Mutational analysis of a minibinder against small ribosomal subunit protein uS2m

Target sequence, uS2m: MLPRYLRNSIKNSGLYLRNNSTVAQTVPQKEPENTQESVPKRSNPLEHPDYFHVHNLFTVKDLFDARVHFGHKEGSLNEYMTPYLYGSRLGHLIFDLDITADHLRKALNFAAHIAYRGGIICFFNRNALNAHLVERTAQECGEYAHTRFWRGGIFTNANHQFGAITRLPDLCIFLNTQNNILSQHTAVRDSAKMLIPTIGIVDSNCNPNLVTYPVPGNDDTPCAIELYCKLFKAAILRGKEERMKLLQES

Starting binder sequence, 94 residues: SFSFFFFFFFLLLLFSSSSGKESAEELYEKVAPRLLKMLKKLDVDEEVMERVERRLEEGNLEEAAEIGYRYLKRKYGDNFDLGVFQYYFFKAFR

This is the structural model for those sequences.
Amino acid sequence: MLPRYLRNSIKNSGLYLRNNSTVAQTVPQKEPENTQESVPKRSNPLEHPDYFHVHNLFTVKDLFDARVHFGHKEGSLNEYMTPYLYGSRLGHLIFDLDITADHLRKALNFAAHIAYRGGIICFFNRNALNAHLVERTAQECGEYAHTRFWRGGIFTNANHQFGAITRLPDLCIFLNTQNNILSQHTAVRDSAKMLIPTIGIVDSNCNPNLVTYPVPGNDDTPCAIELYCKLFKAAILRGKEERMKLLQES
Amino acid sequence: SFSFFFFFFFLLLLFSSSSGKESAEELYEKVAPRLLKMLKKLDVDEEVMERVERRLEEGNLEEAAEIGYRYLKRKYGDNFDLGVFQYYFFKAFR
């Protein structure tokens, strides 16, 4: 049985509430004012600047404390990462955390939007030290992780491998974009070929060009990886929470 | 970072088993209806839709997509970028 108050409060309260006794009362004006301000938007979340409230999930200080700003040695710089750097200190490249924060907020917002739309999200990680953390993060937000050996062609041959229908991820999140031998994770290239949007933590020795949402930052230090996982989990869960509210209201 | 160049380059690769004219025709016939469907779903104004359709009739798929993208970018501001465009475009494809 549909809840009566949902039908009445949303669409036709005028007809159902044409009880002259309630209109004649001194109704608290703050309640009607709050009700109008709280009336659900008919617009999609794209019309609101920070619909999922991801902007305040972290501060620049949180990035600093997690050592996100530490890059690799100067000699390992990928030239395409130069715009993201503040400079160097003691022979090590240092990221501009204001730039990193802006990129991370865009990435978190996108992840929340995908989760809101019911999209499939897959986390990628090649560093064995972080495999359990990444897998647990994905499990806790109801998404998928791939932390092991990547066979080329998994995306491009998925229909052939699994019959007529195989559901590809709608978003790939790379907690690092290189493997331990300094070559790019093949899934980055494969995602780009399938036009799947990608989020990737790009350290100073990484190429950001195929990553849709590059997040310049440290991809080695455990506390940095823990922060990224925490933030992406939070963003995904906020998107899913708003999706559940939408589904119950319709 | 990822640009419209990479978008169209990989779109061509995704549909390509040949080169030249057949690849372009194949790309147009599969992409153009999806572009229009996506733009209608995102409430693009009829005036802008007419401009997109005109460019598609002229065979200029890239310019048609850019017109739609620029309109949506103005409408939704920082919430709309190439990644969002890519997602909505390919949701109807997959």
């Amino acid at each position: 049985m549909l809840p009566r108050y949902l039908r009445n409060s949303i669409k036709n309260s005028g007809l159902y509430l044409r009880n002259n006794s309630t209109v004649a009362q001194t109704v608290p004006q703050k309640e009607p004012e709050n009700t109008q301000e709280s009336v659900p938007k008919r617009s999609n979340p794209l019309e609101h600047p920070d619909y999922f409230h991801v902007h305040n999930l972290f501060t620049v200080k949180d990035l600093f404390d997690a050592r996100v700003h530490f890059g690799h040695k100067e000699g390992s710089l990928n030239e395409y990462m130069t715009p993201y750097l503040y400079g160097s200190r003691l022979g090590h490249l240092i990221f501009d955390l204001d730039i990193t924060a802006d990129h991370l907020r865009k990435a978190l917002n996108f992840a929340a939007h995908i989760a809101y739309r019911g999209g499939i999200i897959c986390f990628f990680n090649r560093n064995a030290l972080n495999a359990h953390l990444v897998e647990r993060t994905a499990q806790e937000c109801g998404e998928y992780a791939h932390t092991r050996f990547w066979r080329g062609g998994i995306f491009t041959n998925a229909n052939h491998q699994f019959g007529a229908i195989t559901r590809l991820p709608d978003l790939c999140i790379f907690l690092n974009t290189q493997n331990n031998i300094l070559s790019q994770h093949t899934a980055v290239r494969d995602s780009a070929k399938m036009l799947i949007p990608t989020i990737g933590i790009v350290d100073s020795n990484c190429n950001p060009n195929l990553v849709t949402y590059p997040v310049p930052g440290n991809d080695d230090t455990p506390c940095a990886i823990e922060l990224y996982c925490k933030l992406f989990k939070a963003a995904i869960l906020r998107g899913k929470e708003e999706r559940m509210k939408l589904l119950q209201e319709s | 970072s990822f640009s419209f160049f990479f978008f169209f380059f990989f779109l061509l690769l995704l549909f390509s088993s040949s080169s030249g004219k057949e690849s372009a025709e194949e790309l147009y016939e599969k992409v153009a209806p999806r572009l229009l469907k996506m733009l209608k779903k995102l409430d693009v104004d009829e005036e802008v839709m007419e401009r997109v359709e005109r460019r598609l009739e002229e065979g200029n798929l890239e310019e048609a997509a850019e017109i739609g993208y620029r309109y949506l970018k103005r409408k939704y501001g920082d919430n709309f970028d190439l990644g969002v465009f890519q997602y909505y475009f390919f949701k109807a494809f997959r």

The site on the target includes a short helical stretch at Leu46 and Glu47, a helix running through Asn109, Phe110, His113 and Arg117, a loop bearing Leu195, and a strand bearing Tyr213. The binder's first helix lays hydrophobic side chains against target residues 192 to 195 and Leu210, while its fourth and fifth helices and the loop between them cover the rest. All structures and effects described here are computed, and none has been confirmed by experiment. Each round mutates the template, meaning the best binder so far, and is compared with it.

Round 1 changes valine 84 to isoleucine and phenylalanine 90 to valine, both in the binder's fifth helix. Predicted binding is essentially unchanged. Ile84 rests on target Phe110 as valine does, although the binder shifts and the backbone hydrogen bond from this position to target Tyr213 disappears. Val90 still reaches target Leu195. Both positions appear to tolerate other hydrophobic side chains, but the template stays as it is.

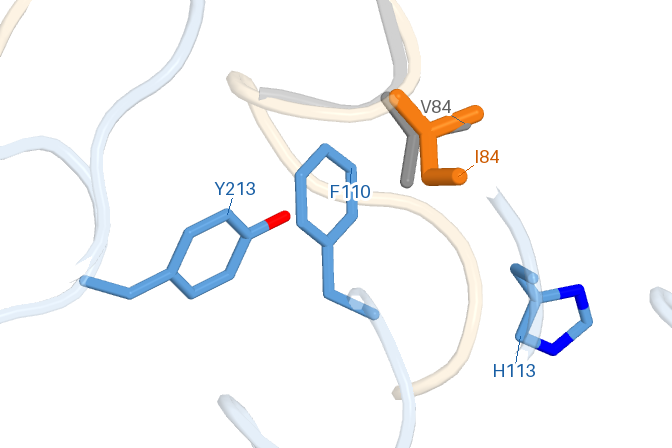
Valine 84 to isoleucine near target Phe110, His113 and Tyr213, with the old side chain in gray, the new one in orange and target residues in blue. In every panel, a dashed line is a polar contact in that particular model; the text goes by what most predictions agree on, which may be fewer bonds.

Round 2 combines aspartate 81 to asparagine with arginine 94 to lysine, and the variant scores far below the template. It has no reliable placement on the target. In the template, the binder's loop residue Asp81 lies against target Tyr213 and hydrogen bonds to it, whereas the terminal Arg94 has no stable partner. A neutral amide may accept that bond less well than a carboxylate, though the paired mutations cannot be separated.

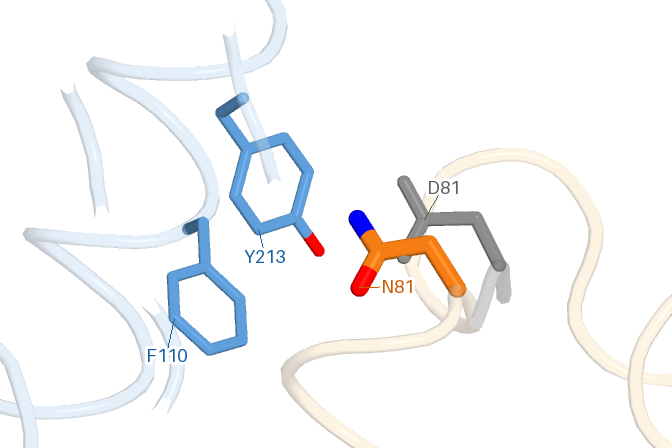
Aspartate 81 to asparagine, overlaid on the template's pose beside target Phe110 and Tyr213.

Round 3 changes tyrosine 76 to leucine and glutamine 86 to serine. The predicted effect is strongly negative, and the complex is left uncertain. The template's Tyr76, in the fourth helix, covers target Leu46 and Glu47, while Gln86, in the fifth, hydrogen bonds to the backbone of target Leu195. Leucine lacks the broad ring and serine is probably too short for that bond, so either could be responsible.

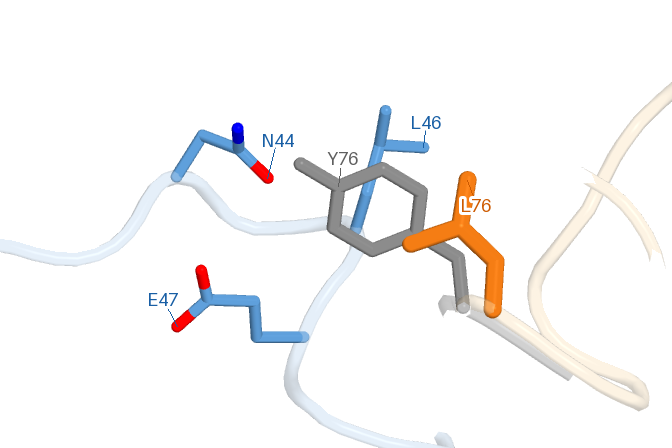
Tyrosine 76 to leucine, overlaid on the template's pose near target Asn44, Leu46 and Glu47.

Round 4 changes lysine 40 to glutamate in the second helix, and scores level with the template. Neither side chain has a lasting contact with the target. In the shifted pose, binder Arg94 forms a salt bridge with target Asp170 and binder Lys91 moves away from the similarly charged target Arg167. These changes bring no net gain, and the mutation is not kept.

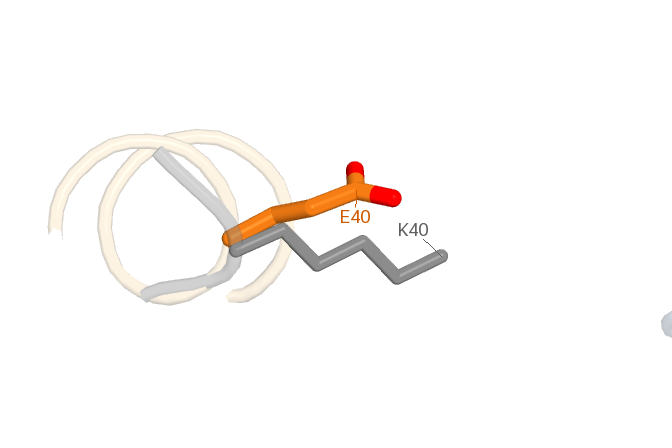
Lysine 40 to glutamate, with no target residue near enough to be drawn.

Round 5 changes tyrosine 88 to serine in the fifth helix, which is predicted to diminish binding. The binder's Tyr88 leans on target Leu46, but the small, polar serine makes no consistent contact and the pose moves. The loss of aromatic surface against this leucine is the likely cost.

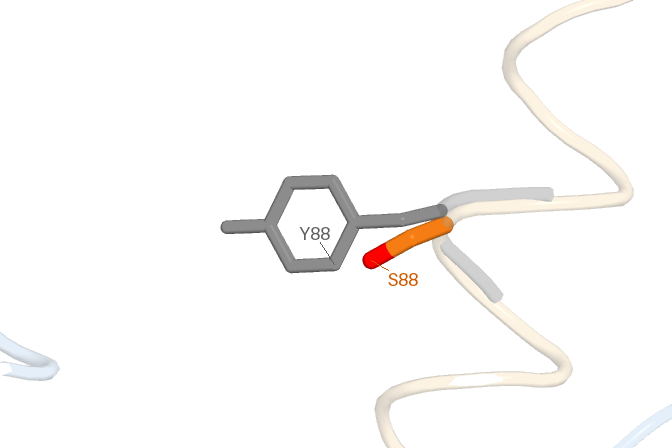
Tyrosine 88 to serine, with no target residue within drawing range.

Round 6 changes asparagine 79 to tyrosine, giving a much poorer predicted binder. No dependable pose emerges. From the loop before the binder's fifth helix, Asn79 touches target Leu46 and hydrogen bonds to the backbone of Leu46 and His48 and to Asn109. Its compact amide can both donate and accept hydrogen bonds, an arrangement that a bulky ring is unlikely to reproduce.

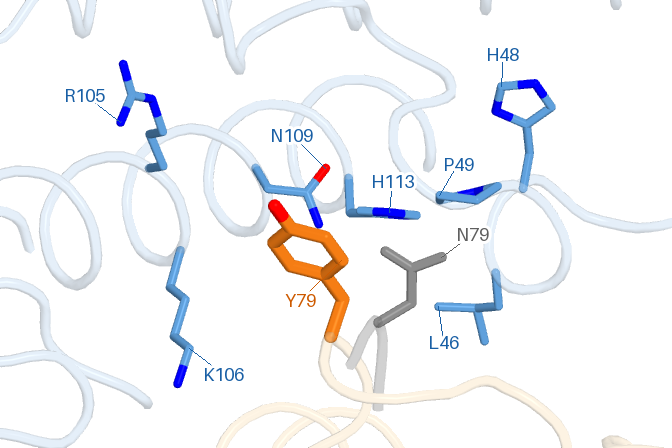
Asparagine 79 to tyrosine, overlaid on the template's pose among target residues including Leu46, His48 and Asn109.

Round 7 pairs glycine 68 to alanine with glutamine 86 to serine. Predicted binding is sharply reduced, and the binder's position is again unresolved. Gly68, in the fourth helix, does not engage the target. Since serine 86 also features in round 3, losing the bond to the target Leu195 backbone is a plausible shared cause, although an added methyl group at 68 could disturb the binder's own fold.

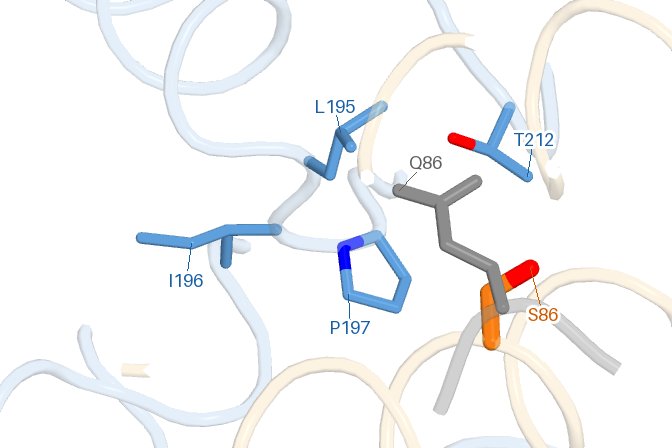
Glutamine 86 to serine, overlaid on the template's pose near target Leu195, Ile196, Pro197 and Thr212.

Round 8 changes asparagine 79 to isoleucine and aspartate 81 to valine. This variant scores far below the template and lacks a credible docked structure. Neither branched hydrocarbon can make the side-chain hydrogen bonds that tie this binder loop to target Leu46, His48, Asn109 and Tyr213. The loop seems to need polar groups, though the share of each position is unknown.

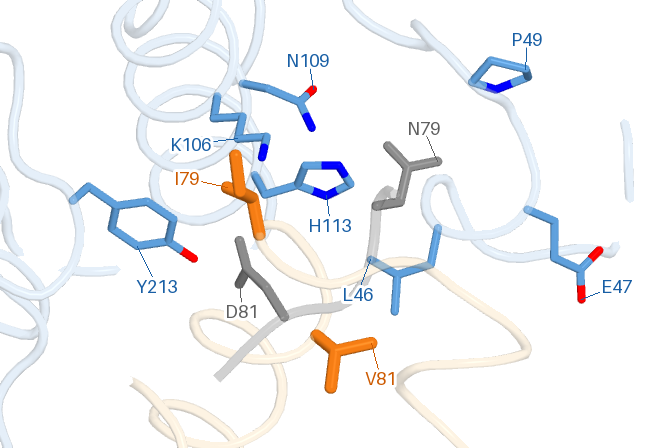
Asparagine 79 to isoleucine and aspartate 81 to valine, overlaid on the template's pose near target Leu46, Asn109 and Tyr213.

Round 9 changes phenylalanine 90 to methionine, and predicted binding is improved. Both side chains sit against target Leu195, so the partner stays the same while the pose adjusts. Flexible methionine may fit this surface more closely than a rigid ring, with more reach than the valine of round 1. The Met90 variant becomes the template.

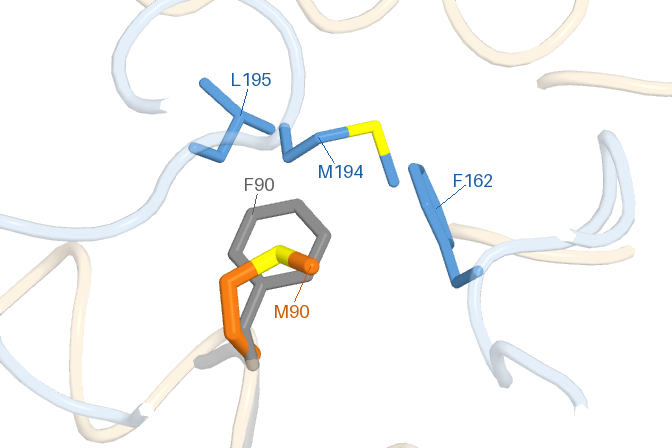
Phenylalanine 90 to methionine beside target Phe162, Met194 and Leu195.

Round 10 changes leucine 13 to serine in the first helix and leucine 61 to isoleucine in the fourth. The predicted effect is positive. Neither position holds a contact with the target before or after, and the shifted binder loses the packing of its Gln86 against target Pro197. The contacts do not explain the gain, and both mutations are carried forward together.

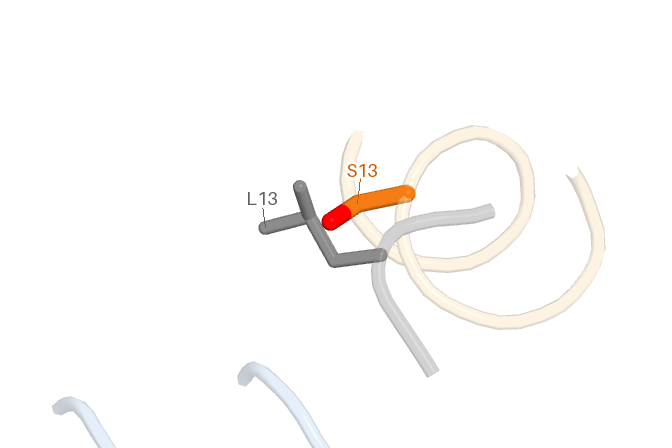
Leucine 13 to serine, with no target residue close enough to appear.

Round 11 combines tyrosine 76 to leucine with alanine 92 to valine, and the result is a far poorer predicted binder. Leu76 still meets target Leu46 and Glu47, and position 92 remains without a partner. The binder moves, however, and despite new contacts from its fifth helix, its Phe6, Phe7 and Phe10 lose target Leu210, Leu195 and Ala192, respectively. Together with round 3, this suggests that the tyrosine helps seat the binder, although neither round isolates it.

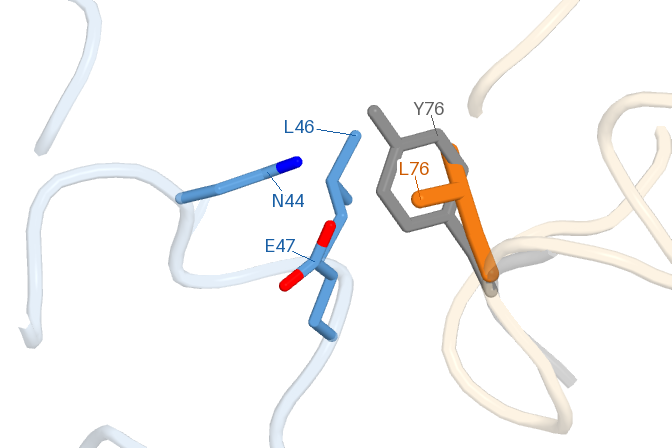
Tyrosine 76 to leucine next to target Asn44, Leu46 and Glu47.

Round 12 changes alanine 24 to glutamate in the second helix, with no appreciable predicted effect. The position stays clear of the target, and the only new feature is that binder Lys41 approaches target Arg117, another positive charge. The template is retained.

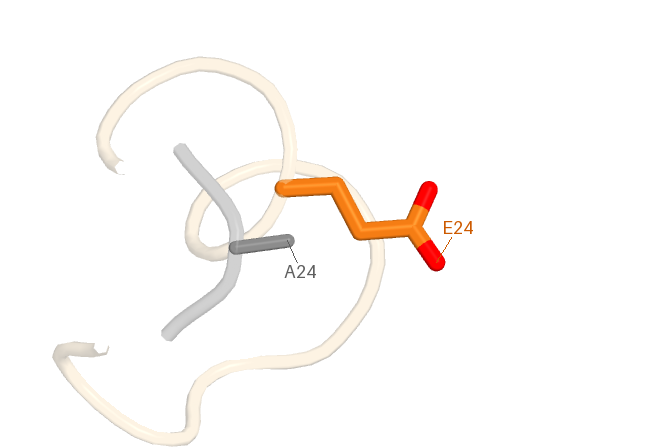
Alanine 24 to glutamate, with no target residue in range.

Round 13 changes methionine 90 to proline and arginine 94 to lysine. The pair is predicted to diminish binding severely, and no trustworthy complex results. Proline removes the binder's long side chain from target Leu195 and, lacking a backbone NH, probably distorts the fifth helix. Lysine preserves the positive charge that Arg94 holds near target Arg167. It is also present in round 2, however, so it cannot be assumed harmless.

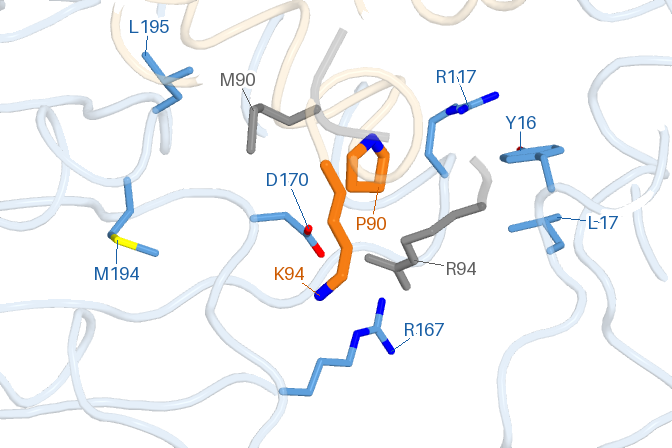
Methionine 90 to proline and arginine 94 to lysine, overlaid on the template's pose near target Arg167, Asp170, Met194 and Leu195.

Round 14 pairs lysine 40 to glutamate with valine 84 to methionine, and scores above the template. The binder's Met84 keeps target Phe110 and extends to His113, while giving up the backbone bond to Tyr213. As the pose shifts, binder Asn79 regains its bond to target Asn109, binder Tyr88 trades a bond to His113 for one to Arg117, and binder Phe89 meets Leu195. Glu40 has no target partner and is neutral alone on the earlier template in round 4, so methionine's longer reach is the likelier cause. Both mutations enter the template.

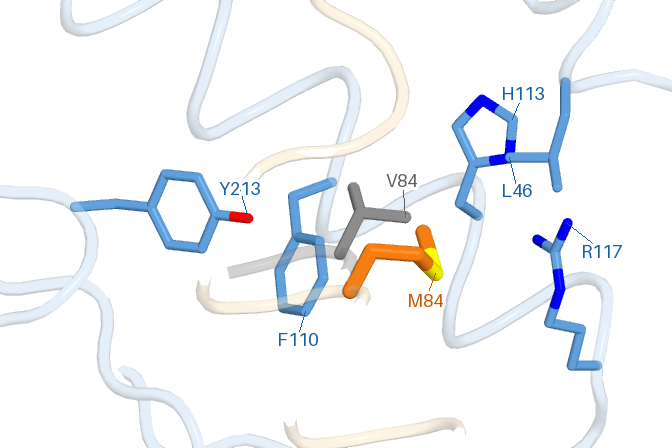
Valine 84 to methionine among target Leu46, Phe110, His113, Arg117 and Tyr213.

Round 15 changes asparagine 79 to tyrosine on this template. Predicted binding is greatly reduced. The ring settles against target Asp50, Lys106 and Asn109, but the asparagine's hydrogen bonds are gone. The binder's first helix also loses contacts with target Lys193, Leu195 and Leu210. As in round 6, bulk appears unable to replace the amide's polar network.

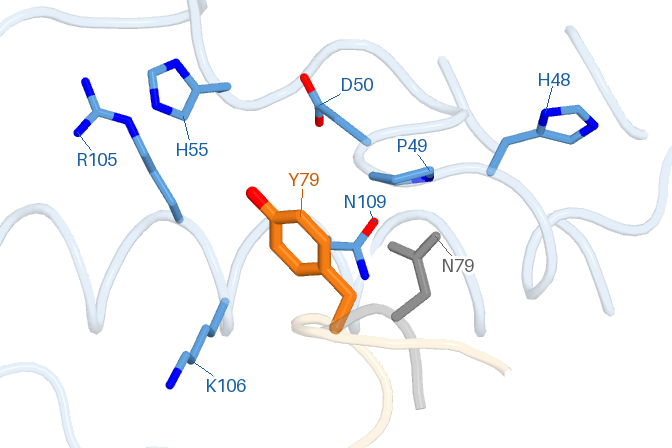
Asparagine 79 to tyrosine near target His48, Asp50, Lys106 and Asn109.

The best design is the variant from round 14, which carries Ser13, Glu40, Ile61, Met84 and Met90. It scores far above the starting binder, and its interface is predicted with confidence.

Final binder sequence: SFSFFFFFFFLLSLFSSSSGKESAEELYEKVAPRLLKMLEKLDVDEEVMERVERRLEEGNIEEAAEIGYRYLKRKYGDNFDLGMFQYYFMKAFR

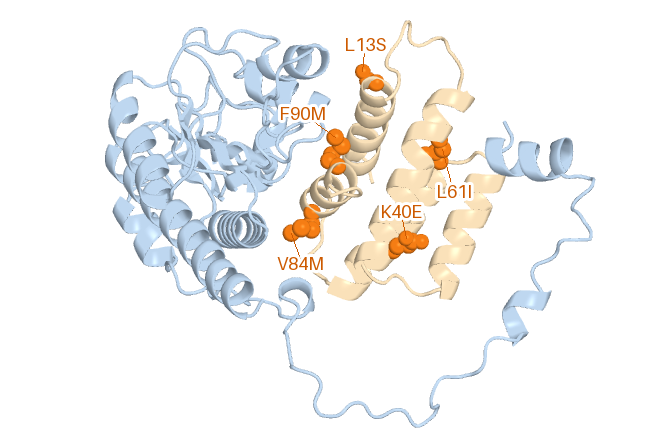
The final complex, with the target in pale blue, the binder in pale orange and side chains that differ from the start as orange spheres.

Against this target, the predictions favor precise polar anchors flanked by hydrophobic packing. The clearest preference is for binder Asn79, whose small amide links the target's Leu46 and His48 backbone to Asn109. Binder Asp81 at target Tyr213, Gln86 at the Leu195 backbone and Tyr76 over Leu46 and Glu47 also appear worth keeping, though that evidence comes from paired mutations. Position 88 does better with tyrosine than with serine. Long, flexible hydrophobic side chains suit position 90, against target Leu195, and probably position 84, against Phe110 and His113. The final model also relies on the binder's first-helix phenylalanines and leucines at target residues 192 to 195 and Leu210, its Tyr87 at Ile114 and Arg117, and its Lys91 salt bridge to Asp170, none of which is tested by mutation. The predictions argue against bulky or nonpolar replacements at 79 and 81, smaller side chains at 76, 86 and 88, and proline in the fifth helix, while added negative charge at 24 or 40 offers little by itself.